# Designing a minibinder against an Amycolatopsis response regulator

The target is a response regulator receiver domain-containing protein from Amycolatopsis.

Target sequence: MRMGGAKVESVTNREDAIEALPRVRPTALVSDIRRGDDPQAGFTDLRYLRERGLYDGPVLFYTGQVTPSRLAQAEELGADGVTTDPGDVLEWLAGVAKRE

Starting binder: SEEEEAEGRGVYIQRPPPKSRRARLLAILAKFALILAGKAKPEDIDVDEEEAEAVFAEFVRRHPEYAEEFERIKRELEQ

Structure prediction before any mutation:
Amino acid sequence: MRMGGAKVESVTNREDAIEALPRVRPTALVSDIRRGDDPQAGFTDLRYLRERGLYDGPVLFYTGQVTPSRLAQAEELGADGVTTDPGDVLEWLAGVAKRE
Amino acid sequence: SEEEEAEGRGVYIQRPPPKSRRARLLAILAKFALILAGKAKPEDIDVDEEEAEAVFAEFVRRHPEYAEEFERIKRELEQ
Repeated sequence: MRMGGAKVESVTNREDAIEALPRVRPTALVSDIRRGDDPQAGFTDLRYLRERGLYDGPVLFYTGQVTPSRLAQAEELGADGVTTDPGDVLEWLAGVAKRE
Repeated sequence: SEEEEAEGRGVYIQRPPPKSRRARLLAILAKFALILAGKAKPEDIDVDEEEAEAVFAEFVRRHPEYAEEFERIKRELEQ
């Protein structure tokens, strides 16, 4: 049931994401890959969420670099892609929102 | 309740610290995506108007195909 404005929630670590997911129940996840000194944080966190069934919906990685390795890891985790372009993010989010 | 987190559905962003420019950009883009998808109205979106204006200007320069839609949304946000 939708009655109001958009809901956007932002978290900065896995523990906060785990606490937020049951409350927010998002239809889309946009994630970075690098966080601070951890160049794989986004992949590691998504793998954790997938393996524990905490989030099984669509994912897009938004990052500063696209490399073949990052594309392969994103595909392995069932993500829709990796992009550096905020236009891609907008189009992806709009597409996911329409599918509801 | 809540406000109507509605269908229990929303956009969730896992990313850099909330005050980063990328985090703010993504939050604004997510809200506009909902407007473009017909899932939200411009008057229901709580954004910083100055920040939204800056995002519009930069985004439309790189994505002119959205210019008409963003101008319409911008006018509605200005009341």

All structures and binding outcomes here are computed predictions, not measurements.

## Variant 1

Changing binder Tyr12 to Val, Ile13 to Phe and Phe32 to Leu leaves the prediction about level, so the starting design remains the current lead. Val12 touches target Val8 but loses tyrosine's broad packing and backbone hydrogen bonds. Phe13 packs against target Val11, Leu29 and Val30, perhaps compensating.

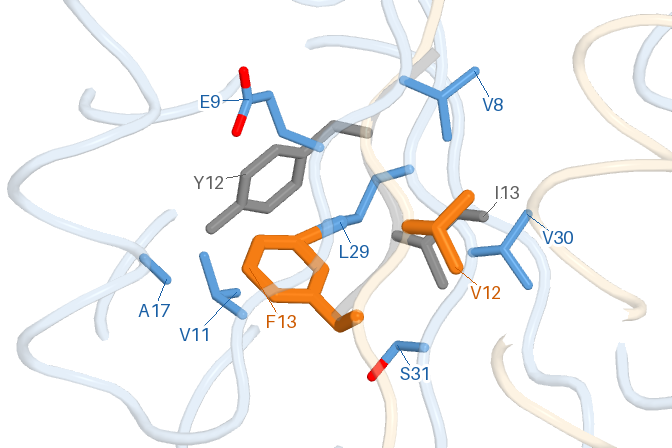
Tyr12 to Val and Ile13 to Phe near target Val8, Val11 and Leu29, with old side chains gray, new ones orange and target residues blue. Only one of the repeated predictions is pictured each time, with dashes for its possible hydrogen bonds; only those that persist from model to model count as bonds in the text.

## Variant 2

With Glu4 to Ala, Glu7 to Leu and Ile45 to Arg, the binder comes out far behind in the prediction, with no reliable placement. Glu7 lay against target Arg2 and Ile45 against target Ala6, so removing a complementary charge or charging a nonpolar contact could be responsible.

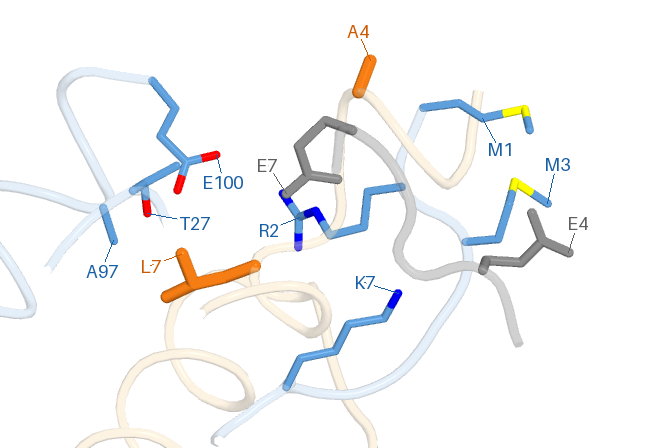
Glu7 to Leu and Glu4 to Ala, overlaid on the earlier pose near target Arg2 and Lys7.

## Variant 3

Glu3 to Lys, Gly38 to Ala and Ala40 to Leu make binding much less likely, by the model, which cannot settle on a pose. None of these positions touched the target consistently, so contacts do not explain it.

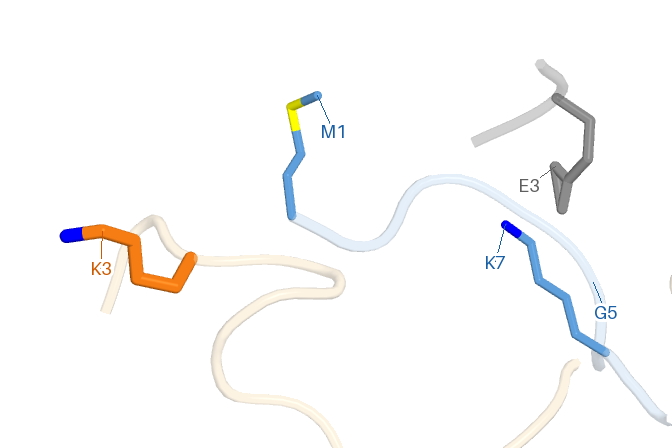
Glu3 to Lys, overlaid on the earlier pose near target Met1, Gly5 and Lys7.

## Variant 4

The variant with Glu5 to Gln, Leu29 to Trp and Leu36 to Ile comes out behind in the prediction, its placement uncertain. Glu5 met target Lys7, while the leucines, in the binder's first helix, met target Pro86 and Leu90. Bulky tryptophan or β-branched isoleucine may fit that surface poorly.

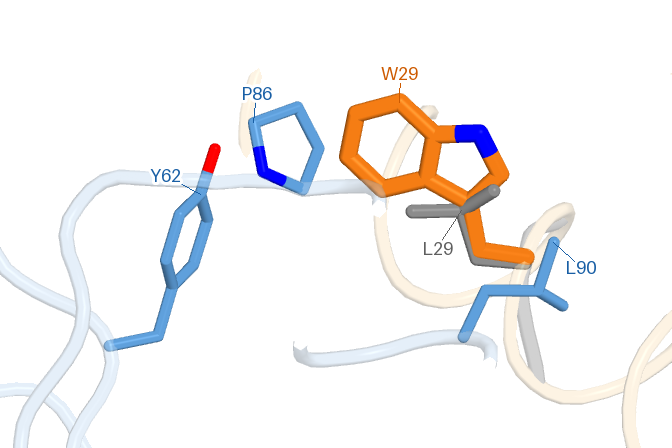
Leu29 to Trp beside target Tyr62, Pro86 and Leu90.

## Variant 5

Tyr12 to Ser, Ala30 to Glu and Asp44 to Leu put the binder far behind in the prediction, without a dependable pose. Serine gives up tyrosine's hydrophobic packing, and glutamate puts a charge where Ala30 met target Val8. Either could hurt.

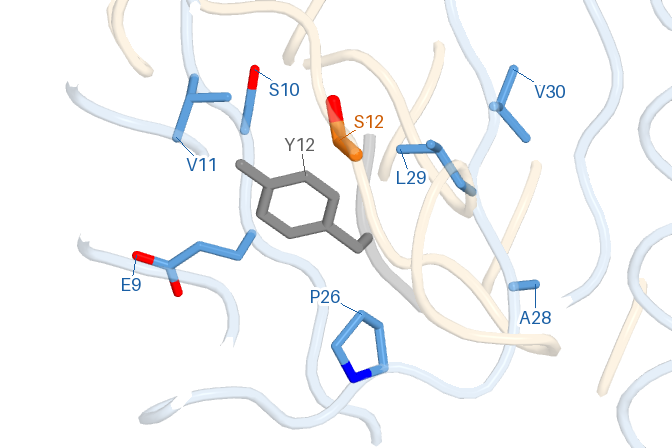
Tyr12 to Ser, overlaid on the earlier pose near target Val11, Pro26 and Leu29.

## Variant 6

Combining Glu4 to Phe, Gly8 to Ala and Lys39 to Asp leaves the binder far less likely to bind, by the model, and its position unresolved. Lys39 packed against target Ala97 and Lys98 and hydrogen-bonded to the target's Glu100 backbone, which a short, acidic side chain probably cannot reproduce.

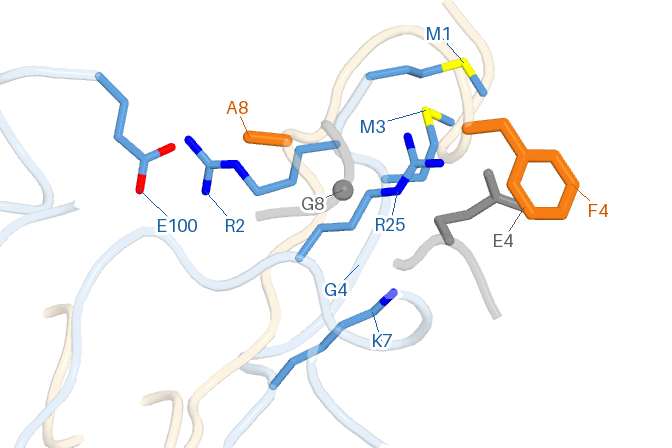
Gly8 to Ala and Glu4 to Phe, overlaid on the earlier pose near target Lys7 and Arg25.

## Variant 7

Glu4 to Asp, Ala6 to Ile and Ala33 to Leu come out far behind in the prediction, with no convincing docking. The first two positions only grazed the target, but Ala33 sat against target Leu93 and Ala94, where leucine may lack room.

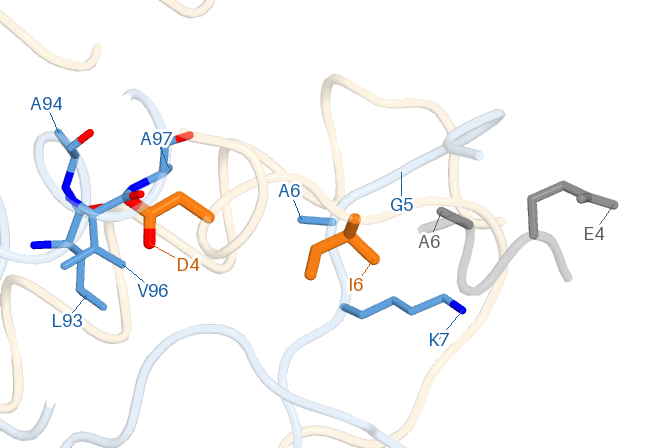
Ala6 to Ile and Glu4 to Asp, overlaid on the earlier pose near target Lys7 and Leu93.

## Variant 8

With Glu5 to Tyr, Tyr12 to Met and Ile13 to Gln, the binder comes out ahead in the prediction and becomes the current lead. The pose shifts, and these loop positions lose their contacts, including backbone hydrogen bonds to target Glu9, Val11, Ala28 and Val30. No lasting contacts replace them, leaving the gain unexplained.

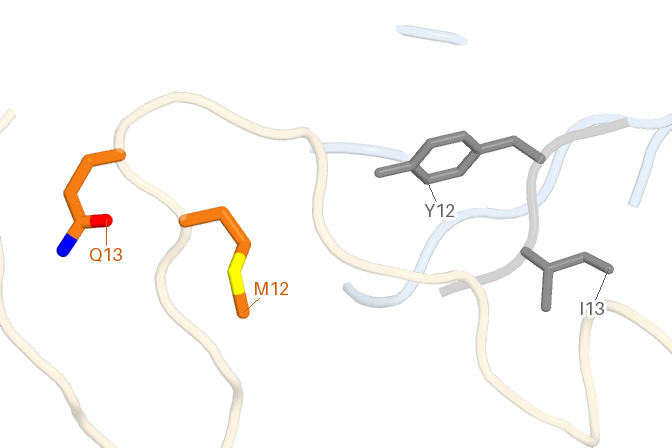
Tyr12 to Met and Ile13 to Gln, with the old binder overlaid on the new pose and no target residue close enough to draw.

## Variant 9

Phe32 to Tyr, Leu34 to Tyr and Leu36 to Val make binding far less likely, by the model, and no clear pose emerges. Leu34 rested on target Ala6 and Leu36 on target Leu90. Adding polar bulk while shortening a leucine plausibly spoils the helix's fit.

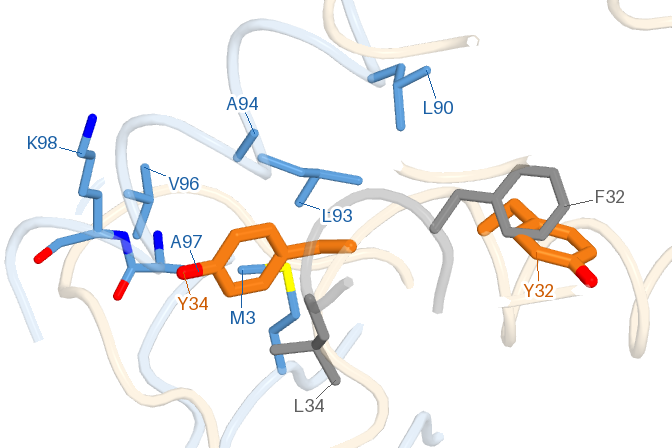
Leu34 to Tyr and Phe32 to Tyr, overlaid on the earlier pose near target Leu90 and Ala94.

## Variant 10

Gln14 to Asp with His63 to Arg comes out ahead in the prediction, and both are carried forward. Neither position held a consistent contact in the previous lead, and Asp14 still has none. Arg63, however, forms salt bridges with target Asp85, Asp88 and Glu91. A long, positive side chain suits this acidic cluster and probably explains the gain, although binder Arg22 loses its salt bridge to target Asp32.

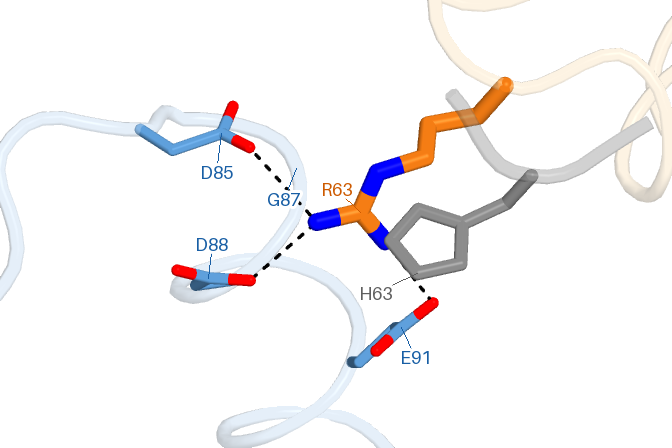
His63 to Arg beside target Asp85, Gly87, Asp88 and Glu91.

## Variant 11

Glu2 to Asn, Gly10 to Val and Gln13 to Leu leave the binder less likely to bind, by the model. In a shifted pose, Val10 and Leu13 gain packing and backbone hydrogen bonds, but position 2 leaves target Thr12. Binder Tyr5, which in the current lead packs against target Val11, Ala17 and Leu29, loses that patch. New contacts may simply displace better ones.

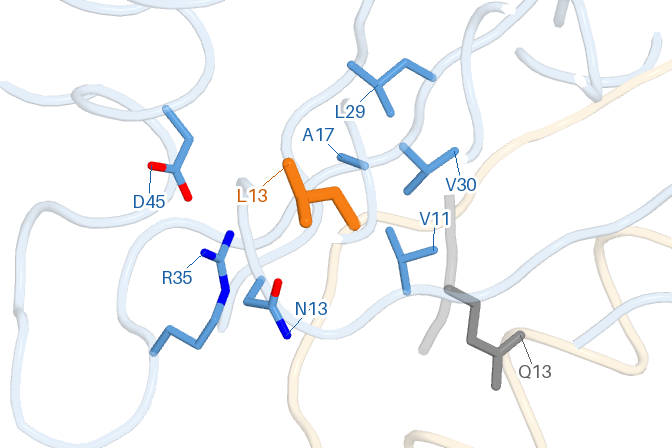
Gln13 to Leu near target Val11, Ala17 and Arg35, with the old binder overlaid on the new pose.

## Variant 12

The prediction puts Met12 to Glu, Arg22 to Gln and Tyr66 to Phe behind the current lead. As the pose moves, Gln22 loses arginine's packing on target Asp32 and Tyr62 and its hydrogen bond to the latter's backbone. Phe66 still touches target Glu91 but has no hydroxyl to bond with it. Both losses could contribute.

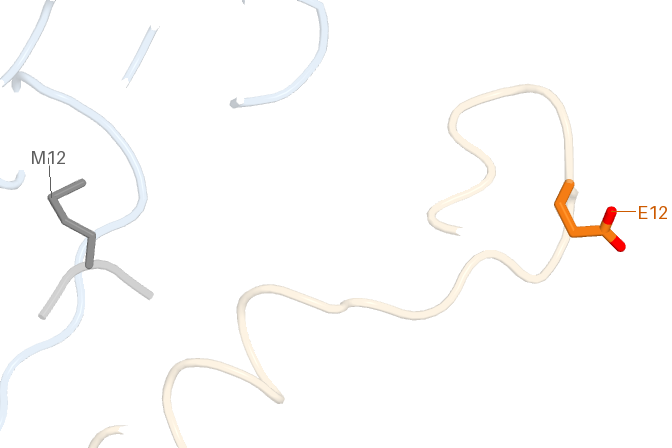
Met12 to Glu, with the old binder overlaid on the new pose and no target residue within drawing range.

## Variant 13

Gln13 to Phe and Arg15 to Glu make little difference to the prediction, and neither is kept. These loop positions hardly engage the target before or after, which may explain why even a charge reversal is tolerated.

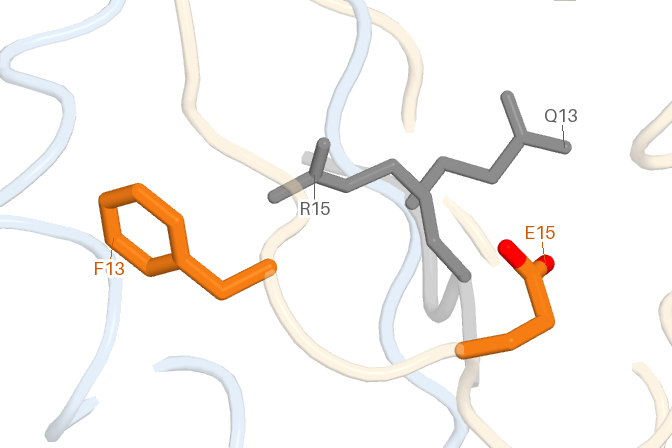
Gln13 to Phe and Arg15 to Glu, with the old binder overlaid on the new pose and no target residue nearby.

## Variant 14

With Leu25 to Met, Phe59 to Asp and Glu65 to Pro, binding is less likely, by the model. Met25 packs on target Tyr62, and Pro65 removes a like charge near target Glu91. But Asp59 loses phenylalanine's packing on target Gly87 and Leu90, the pose shifts, and binder Arg62 and Arg63 lose salt bridges to target Asp85 and Asp88, respectively. An acid beside that acidic cluster is the likeliest problem.

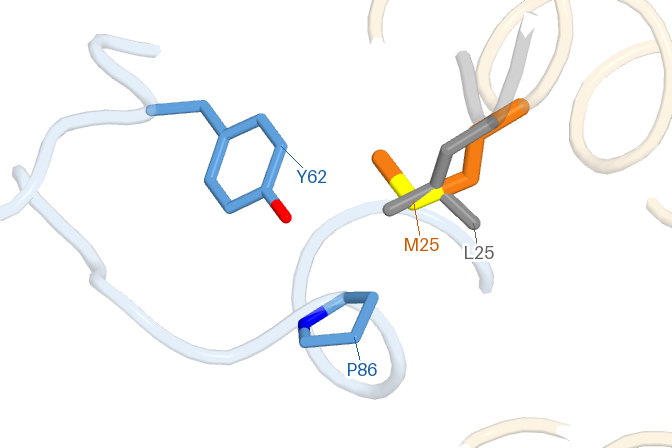
Leu25 to Met beside target Tyr62 and Pro86.

## Variant 15

Gly10 to Val with Ile45 to Val draws roughly level in the prediction, so the current lead stands. Val10 gains backbone hydrogen bonds to target Lys7 and Glu9, while Tyr5 leaves its hydrophobic patch in the altered pose, perhaps an even trade. Position 45 still only brushes target Ala6.

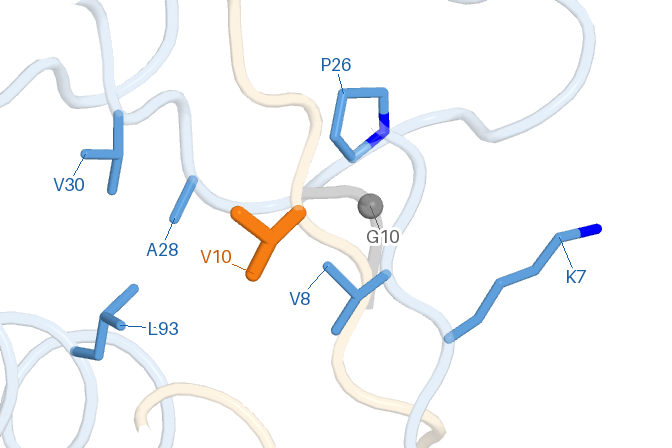
Gly10 to Val near target Lys7, Val8 and Leu93, with the old binder overlaid on the new pose.

## Variant 16

Glu4 to Asp, Gly8 to Ala and Gly10 to Met come out behind in the prediction. Position 4 leaves target Ser10, position 8 loses its backbone hydrogen bond to target Thr27, and Tyr5 is dislodged as the pose changes. Replacing two glycines may restrict the loop without adding contacts.

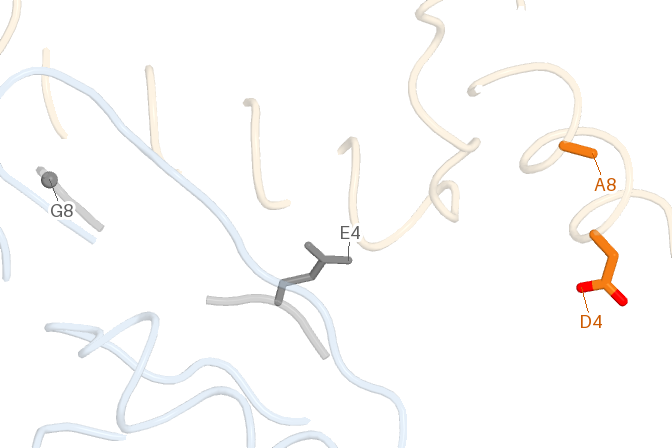
Glu4 to Asp and Gly8 to Ala, with the old binder overlaid on the new pose and no target residue close by.

## Variant 17

Glu7 to Gly, Phe32 to Leu and Pro42 to Ala make binding more likely, by the model, giving a new current lead. Gly7 gives up packing on target Pro26, Leu32 only grazes target Leu90, and Ala42 has no regular contact. The benefit may be indirect: binder Phe56 now packs on target Leu90, and Arg63 hydrogen-bonds to the target's Gly87 backbone.

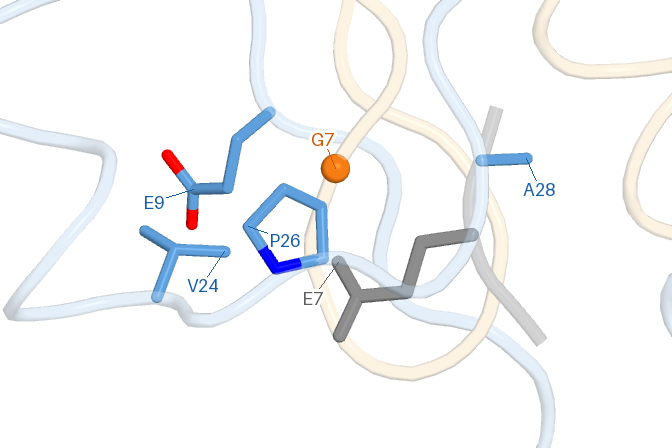
Glu7 to Gly near target Glu9, Val24 and Pro26, with the old binder overlaid on the new pose.

## Variant 18

Together, Gly10 to Val, Gln13 to Phe and Arg15 to Glu fall behind in the prediction, although each appeared in a neutral variant of the previous lead. Val10 gains backbone hydrogen bonds, Phe13 packs broadly around target Val11, Ala17 and Leu29, and Glu15 meets target Arg35. The pose shifts and Tyr5 leaves target Val11, suggesting that the two aromatics compete for one patch.

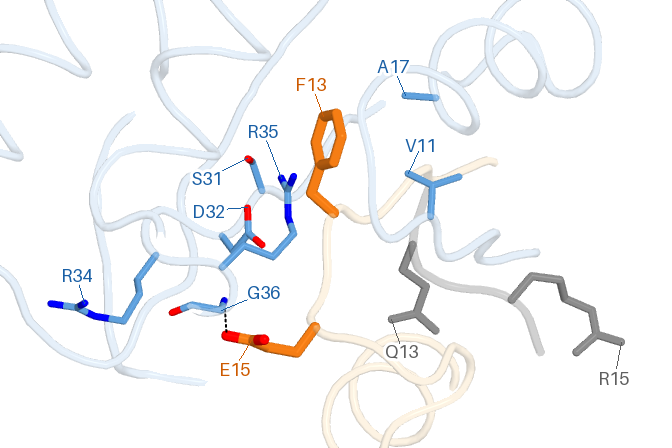
Gln13 to Phe and Arg15 to Glu near target Val11, Ala17 and Arg35, with the old binder overlaid on the new pose.

## Variant 19

Glu3 to Ala, Tyr5 to Glu and Asp14 to Thr leave the binder less likely to bind, by the model. Ala3 removes a like charge near target Asp45, and Thr14 packs on target Val11. Glu5, however, loses tyrosine's packing on target Val11, Ala17 and Leu29, probably the larger effect, since a carboxylate suits that nonpolar patch poorly.

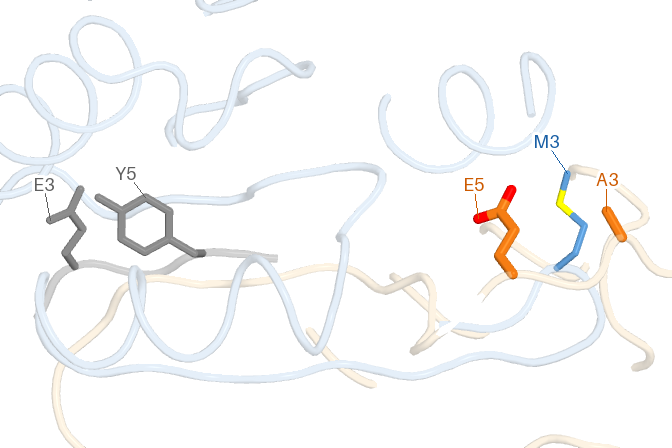
Tyr5 to Glu and Glu3 to Ala near target Met3, with the old binder overlaid on the new pose.

## What the target wants

The best design is variant 17, which also carries the substitutions of variants 8 and 10. It comes out far ahead of the start in the prediction, with a confidently modelled interface.

Final binder: SEEEYAGGRGVMQDRPPPKSRRARLLAILAKLALILAGKAKAEDIDVDEEEAEAVFAEFVRRRPEYAEEFERIKRELEQ

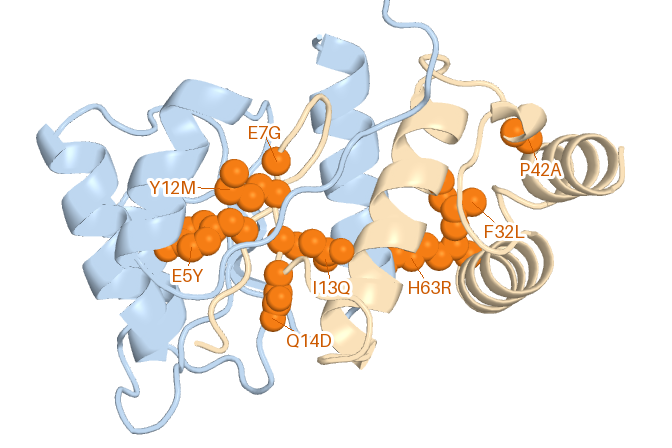
The final complex, with the target pale blue, the binder pale orange and side chains that differ from the start as orange spheres.

The predictions favor a nonpolar helical face against the target helix running from Pro86 to Lys98: binder Leu25, Leu29 and Leu36, with small alanines at 33 and 37, supported by Phe56 and Phe59 on target Leu90. Binder Leu26 covers target Val30 and Tyr62, and Leu34 covers target Ala6.

Around that core, they favor arginine at binder position 63 for target Asp85, Asp88 and Glu91, and hydrogen-bond donors at Arg22, Lys39 and Tyr66. In the binder's N-terminal loop, an aromatic at position 5 appears to suit target Val11, Ala17 and Leu29.

Because substitutions always came in groups, individual effects remain inferences. With that caution, the predictions argue against extra bulk on the helical face, acids at binder positions 5, 30, 39 and 59, and loop contacts gained at Tyr5's expense.